Q: The target is bacterial ribosomal RNA large subunit methyltransferase H: MAFGYRLLWIGRRARDPLLESAGDYATRLARYAPLERAMIRDSDKAGEGHALLEKLRAGDHIVCLDERGKTPTTVELSHCITGWMKNQRAVVFVIGGADGLHDDVKARARETISLSRFTLPHRLAQVVLLEQLYRAHTLLKGEKYHRA

The starting minibinder is: GESEEEEFEELMEALYEFINYLMDRFNKGEMTDEIIKVLLALILLYKDVEDGDIDFEDLKDDFMDFMDEFFVLQ

Here is the predicted structure of the unmutated complex.
């Protein structure tokens, strides 16, 4: 299995202007590493958890987003990425819905990170995650960062 | 100086409180697309300060620019 990103998030089909922003950063991130994104329709916590577990694969390096996780700086995130690349596994970020992630999903996580000191609403978390990954990759490559 | 350090702390507190105010409005569905973009920019600005990527003068300038934009959008 080769290194690359998968992003699984709980969302709705309704138009969301933040999905456009997420798409912009996703396009930029894709220059540095393969990226797959998949939305799971919001429901209750148990249904969301079941659907998320069905999307996870054996050998995935699962990273849950949770406010109680470590909050890496851009430099610290770049070091995480270097380590993830050495593992040669898909890195799968999981973003829960409004009610949070089911315990069974969290039990599968190899890491838990927080994106900021704020308790980010889940819709905002996707954009911030993609921006932070893009920024960290520009740092690793010595390239100029361009905010969208 | 004490007054500069106090000004920085006051500005960071104001930014933090304003971000939380906007996130509350966001969670209630009370924001236009333009205001949502301001909220995102403010969250990223706060992160830049936490990471040591910008200094106090840049924080002041950027925060005031976003506040000006927010009030224009009201």
């Amino acid at each position: 299995m080769a290194f690359g990103y998968r992003l699984l998030w709980i969302g709705r089909r309704a138009r969301d202007p933040l999905l456009e922003s997420a798409g912009d950063y996703a396009t930029r991130l894709a220059r540095y590493a393969p990226l797959e994104r998949a939305m799971i329709r919001d429901s209750d916590k148990a249904g969301e958890g079941h659907a998320l577990l069905e999307k996870l694969r054996a050998g995935d390096h699962i990273v849950c987003l949770d406010e109680r996780g470590k909050t890496p700086t851009t430099v610290e995130l770049s070091h995480c990425i270097t380590g993830w690349m050495k593992n040669q596994r898909a890195v799968v970020f999981v973003i829960g819905g409004a009610d949070g992630l089911h315990d069974d999903v969290k039990a599968r996580a190899r890491e838990t990170i927080s994106l900021s000191r704020f308790t980010l609403p889940h819709r905002l978390a996707q954009v911030v995650l993609l921006e932070q990954l893009y920024r960290a990759h520009t740092l690793l490559k010595g390239e100029k960062y361009h905010r969208a | 100086g004490e007054s500069e350090e106090e000004e920085f702390e006051e500005l960071m507190e104001a930014l933090y409180e304003f971000i939380n105010y906007l996130m509350d409005r966001f969670n209630k569905g009370e924001m236009t697309d333009e205001i949502i973009k301001v909220l995102l920019a403010l969250i990223l600005l706060y992160k830049d300060v936490e990471d040591g990527d910008i200094d106090f003068e840049d924080l002041k300038d950027d925060f005031m620019d976003f506040m000006d934009e927010f009030f224009v959008l009201q």

A: All structures and binding changes here are a computer model's predictions, not measurements.

Q: What does M23→R/D33→L/L44→V do to the binder?

A: It scores far below the start, with no reliable pose. Binder M23, in helix 1, lies against target F118 and P121, while helix 2's D33 touches P17 and L44 meets V128 and E131. A charge in M23's nonpolar surroundings may be costly, but the three swaps cannot be separated.

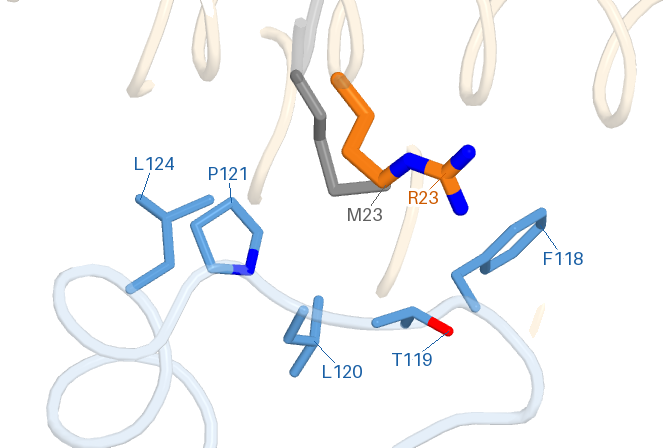
M23→R near target F118, P121 and L124, with the old side chain gray, the new one orange and target residues blue. In every panel, a dashed line is a polar contact in that particular model; a bond that most other predictions lack is treated as absent in the text.

Q: How about L44→I/Y46→F/D48→M, all in helix 2?

A: Predicted affinity is higher, making this the working design. I44 keeps target E131 and exchanges V128 for Y25. F46 rests on R117 and F118, as the tyrosine did. M48 gives up aspartate's salt bridges to R135 and R147 and lies against R135 and Y145. Nonpolar contact may suit this patch, since arginine offers a hydrocarbon stem as well as a charge, though no swap earns individual credit.

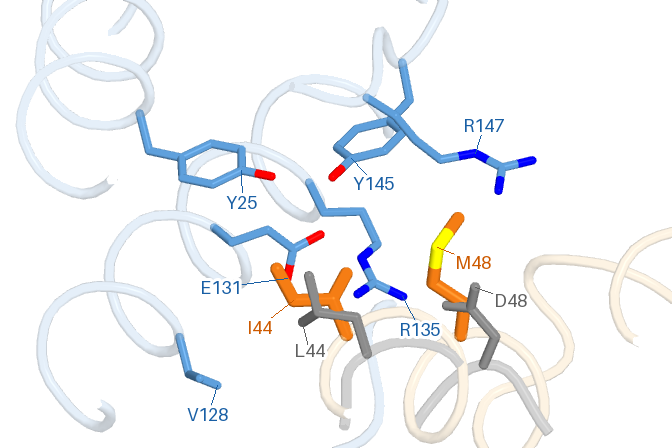
L44→I/D48→M among target Y25, V128, E131, R135, Y145 and R147.

Q: And Y16→I/I19→V/M23→Y in helix 1?

A: These are predicted to impair binding severely, and the pose becomes uncertain. All three original residues touch target F118. Shrinking two and enlarging the third may spoil the fit around that ring.

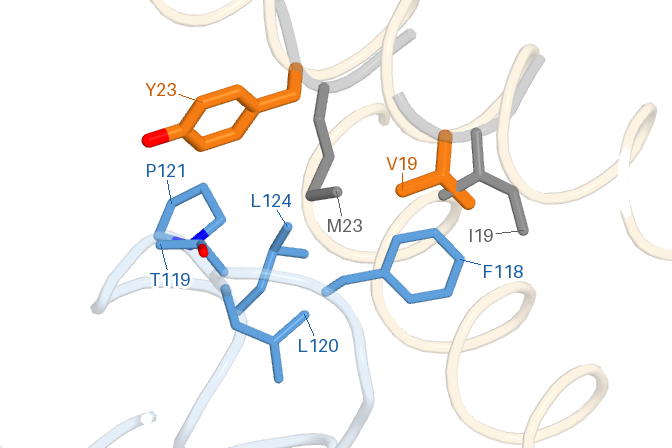
M23→Y/I19→V near target F118 and P121, with the variant overlaid on the earlier pose.

Q: What comes of I19→L/D53→Y?

A: The design scores far below the working design and has no dependable placement. Leucine changes the shape facing target F118. Tyrosine cannot reproduce the salt bridge that binder D53, in a loop, makes with R135, and may disturb its hydrogen bond to T74. Either swap could be responsible.

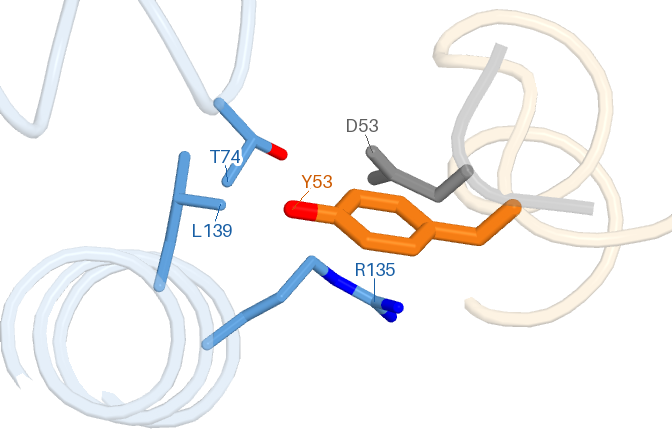
D53→Y beside target T74, R135 and L139.

Q: What about I19→V/D62→K?

A: This pair is predicted to improve binding and joins the working design. The smaller V19 still touches target F118, while position 62, in helix 3, has no lasting target contact before or after. The contacts leave the gain unexplained, but they suggest valine alone did not cause the earlier triple swap's loss.

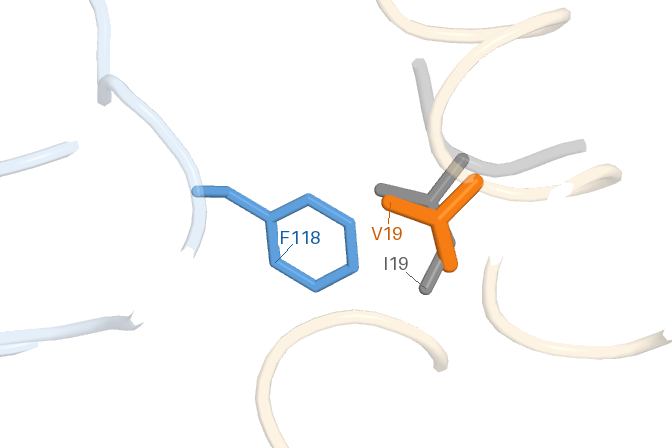
I19→V next to target F118.

Q: How does I36→F/I44→P fare?

A: Predicted affinity is much lower, with no trustworthy pose. Binder I36 touches target L18, and I44 touches Y25 and E131. Proline lacks the backbone hydrogen a helix needs, so it plausibly distorts helix 2, though the bulkier F36 may also contribute.

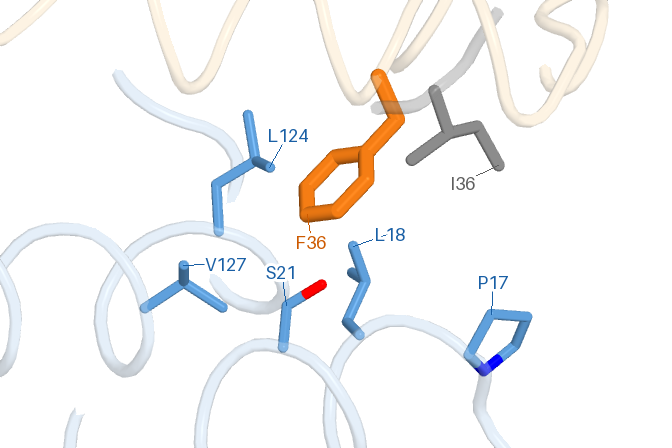
I36→F near target P17, L18 and L124.

Q: And Y16→V/I36→M?

A: It scores far below the working design. M36 still meets target L18, but V16 holds only F118, where tyrosine also reached R117. Binder N20 loses F118 and M48 loses R135 and Y145, although L39 gains L124. Valine may be too short, yet the changes spread well beyond either swap.

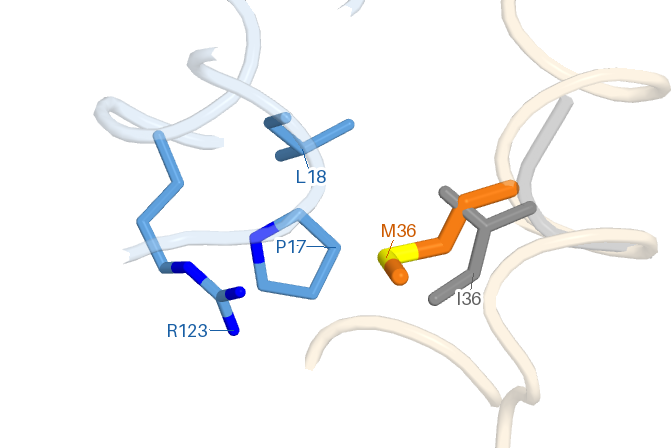
I36→M beside target P17, L18 and R123.

Q: What happens with D33→N/L40→K/K47→S along helix 2?

A: The model predicts greatly impaired binding and finds no convincing pose. Binder D33 touches target P17, L40 sits on V127, and K47 lies along Q132 while hydrogen bonding to P72's backbone. Serine probably cannot reach that far, and K40 brings charge to a hydrophobic spot.

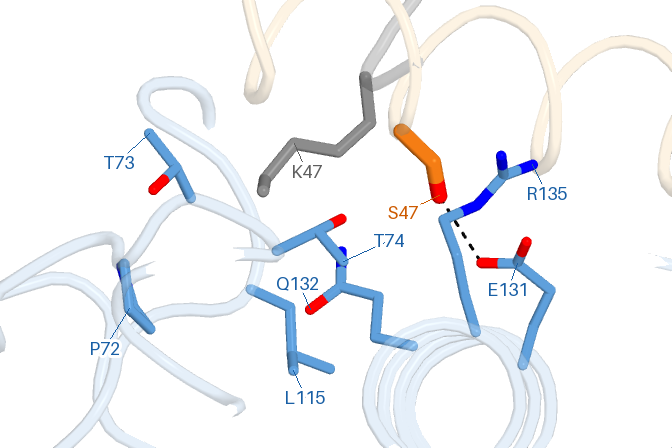
K47→S near target P72, T74 and Q132.

Q: What about N20→Q/L40→A?

A: Predicted affinity is about level, and the working design stays as it is. Q20, in helix 1, keeps asparagine's contact with target F118. A40 only grazes L18, L124 and V127, where leucine rested on V127, and binder K37 picks up P17. A large side chain at 40 seems dispensable in this combination.

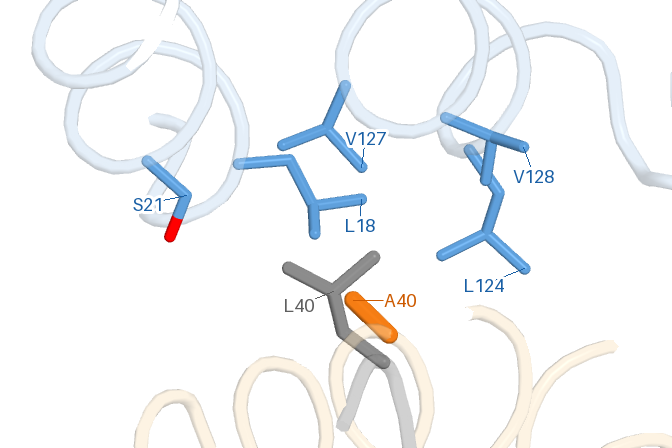
L40→A facing target L18, L124 and V127.

Q: And M48→V/E50→W in helix 2?

A: Together they score far below the working design, leaving the pose unresolved. Binder M48 reaches target R135 and Y145, and E50 lies against R117 and forms a salt bridge with it. Valine shortens the first side chain and tryptophan removes the second's charge, either of which could matter.

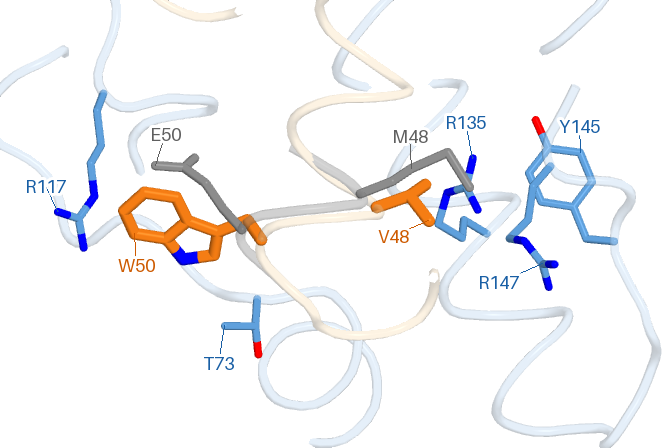
E50→W/M48→V near target R117, R135 and Y145.

Q: Where does F26→L/D51→N lead?

A: To much lower predicted affinity. In helix 1, F26 spans target L18, P121, R123 and L124, whereas leucine keeps only L18. In helix 2, N51 still touches T73 but loses aspartate's hydrogen bonds to T74. The binder shifts, and new contacts, including its N27 bonding to target R123, apparently fail to compensate.

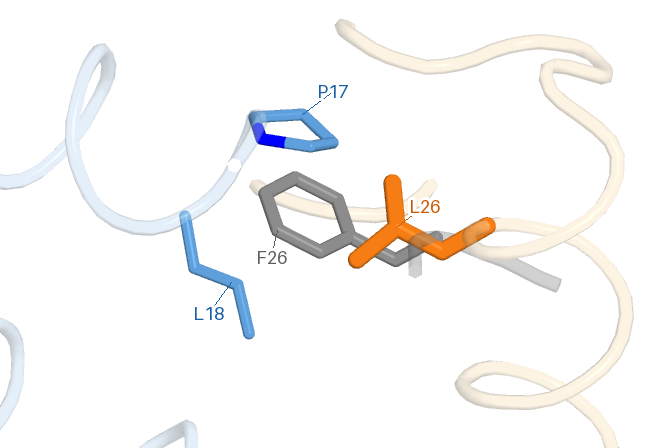
F26→L near target P17 and L18, with the old binder overlaid on the new pose.

Q: How about M23→L/I36→Q?

A: It scores above the working design and takes its place. L23 keeps target F118 and P121 but lets go of L124, which binder L39 and L40 now touch. Q36 trades contact with L18 for a hydrogen bond to R123, and binder D33 gains a salt bridge to R15. The added polar pairing may help, though neither swap is tested alone.

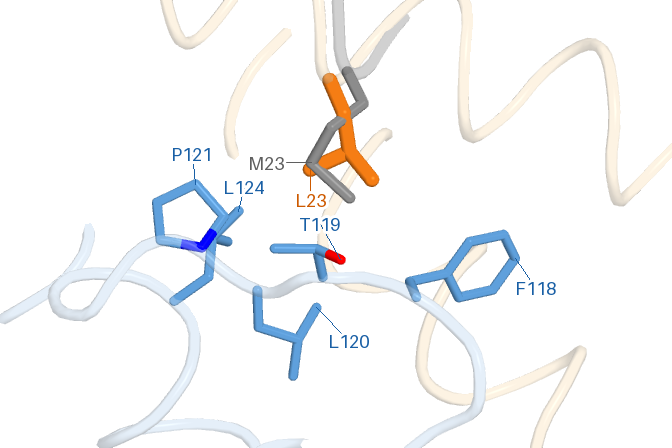
M23→L beside target F118, P121 and L124.

Q: What does Y16→F/E50→D do?

A: Predicted affinity is far lower, and no pose is reliable. Both original residues contact target R117, with Y16 also on F118. Removing a hydroxyl and shortening an acid look mild, but may together loosen the hold on that arginine.

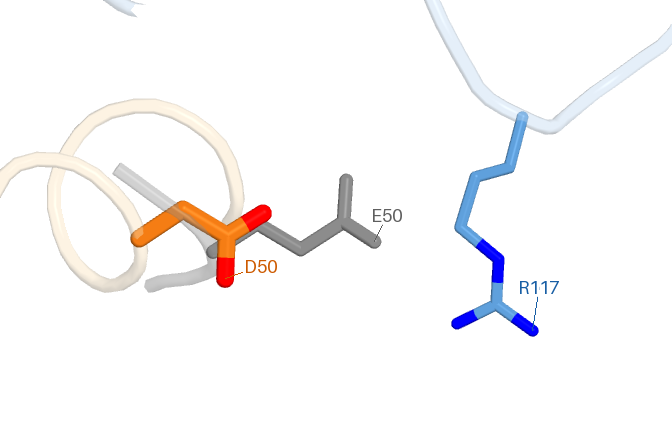
E50→D near target R117, with the variant overlaid on the earlier pose.

Q: And Y16→F/E50→D/E69→K?

A: This too scores far below the working design, again without a settled pose. Binder E69, in helix 3, has no persistent target contact, and reversing its charge does not rescue the other two swaps.

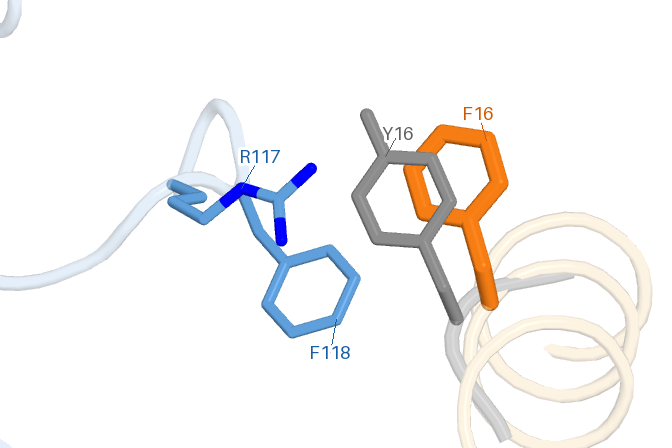
Y16→F near target R117 and F118, with the variant overlaid on the earlier pose.

Q: What about I44→T/F46→Y?

A: They are predicted to impair binding sharply, leaving the placement in doubt. Binder I44 meets target Y25 and E131, and F46 meets R117 and F118. The starting design accommodates Y46, so suspicion leans toward the smaller, more polar T44.

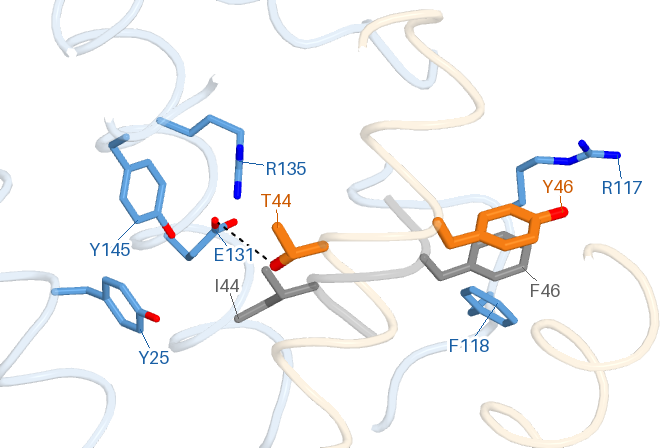
I44→T/F46→Y among target Y25, R117, F118 and E131.

Q: And L23→V/N27→W/D33→L?

A: The design scores far below the working design. V23 loses target F118 and only brushes T119 and P121. L33 keeps P17 but forfeits the R15 salt bridge, and binder L40 and I43 leave L124. In helix 1, W27 rests on P121, which asparagine hardly reached, and hydrogen bonds to T119's backbone, evidently too little to offset the losses.

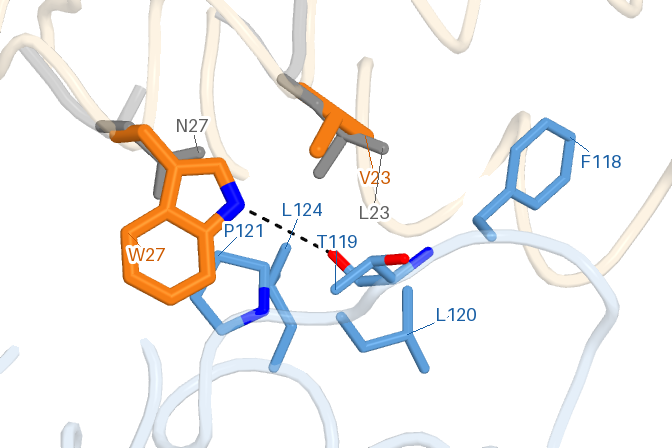
L23→V/N27→W near target F118, T119 and P121.

Q: Which design comes out best overall?

A: The one carrying I19→V/M23→L/I36→Q/L44→I/Y46→F/D48→M/D62→K, which scores far above the start and has a confidently predicted interface: GESEEEEFEELMEALYEFVNYLLDRFNKGEMTDEIQKVLLALIILFKMVEDGDIDFEDLKDKFMDFMDEFFVLQ

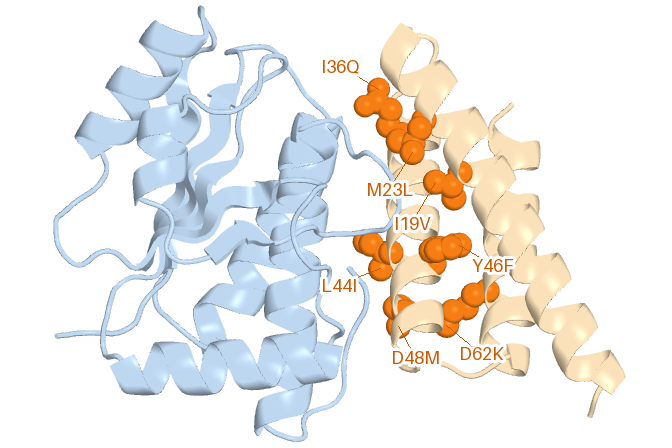
The final complex, with the target pale blue, the binder pale orange and side chains changed from the start as orange spheres.

Q: What does this target want from a binder?

A: The predictions favor a largely nonpolar center with polar anchors around it. Binder Y16, V19, N20, L23 and F46 surround target F118. Aromatic F26 bridges L18, P121, R123 and L124, while L39, L40 and I43 also cover L124. Hydrophobic I44 and M48 reach Y25 and Y145, respectively.

Among the anchors, binder acids D33, E50 and D53 pair with target R15, R117 and R135. Binder D51 bonds to T74, Q36 to R123, and the long K47 to P72 and Q132, while K37 pairs with E20.

The predictions disfavor proline in helix 2, positive charge at 23 or 40, smaller side chains at 16, 26 or 47, and altering the acids at 50, 51 and 53. Each warning comes from combined swaps, so it remains an inference about any single position.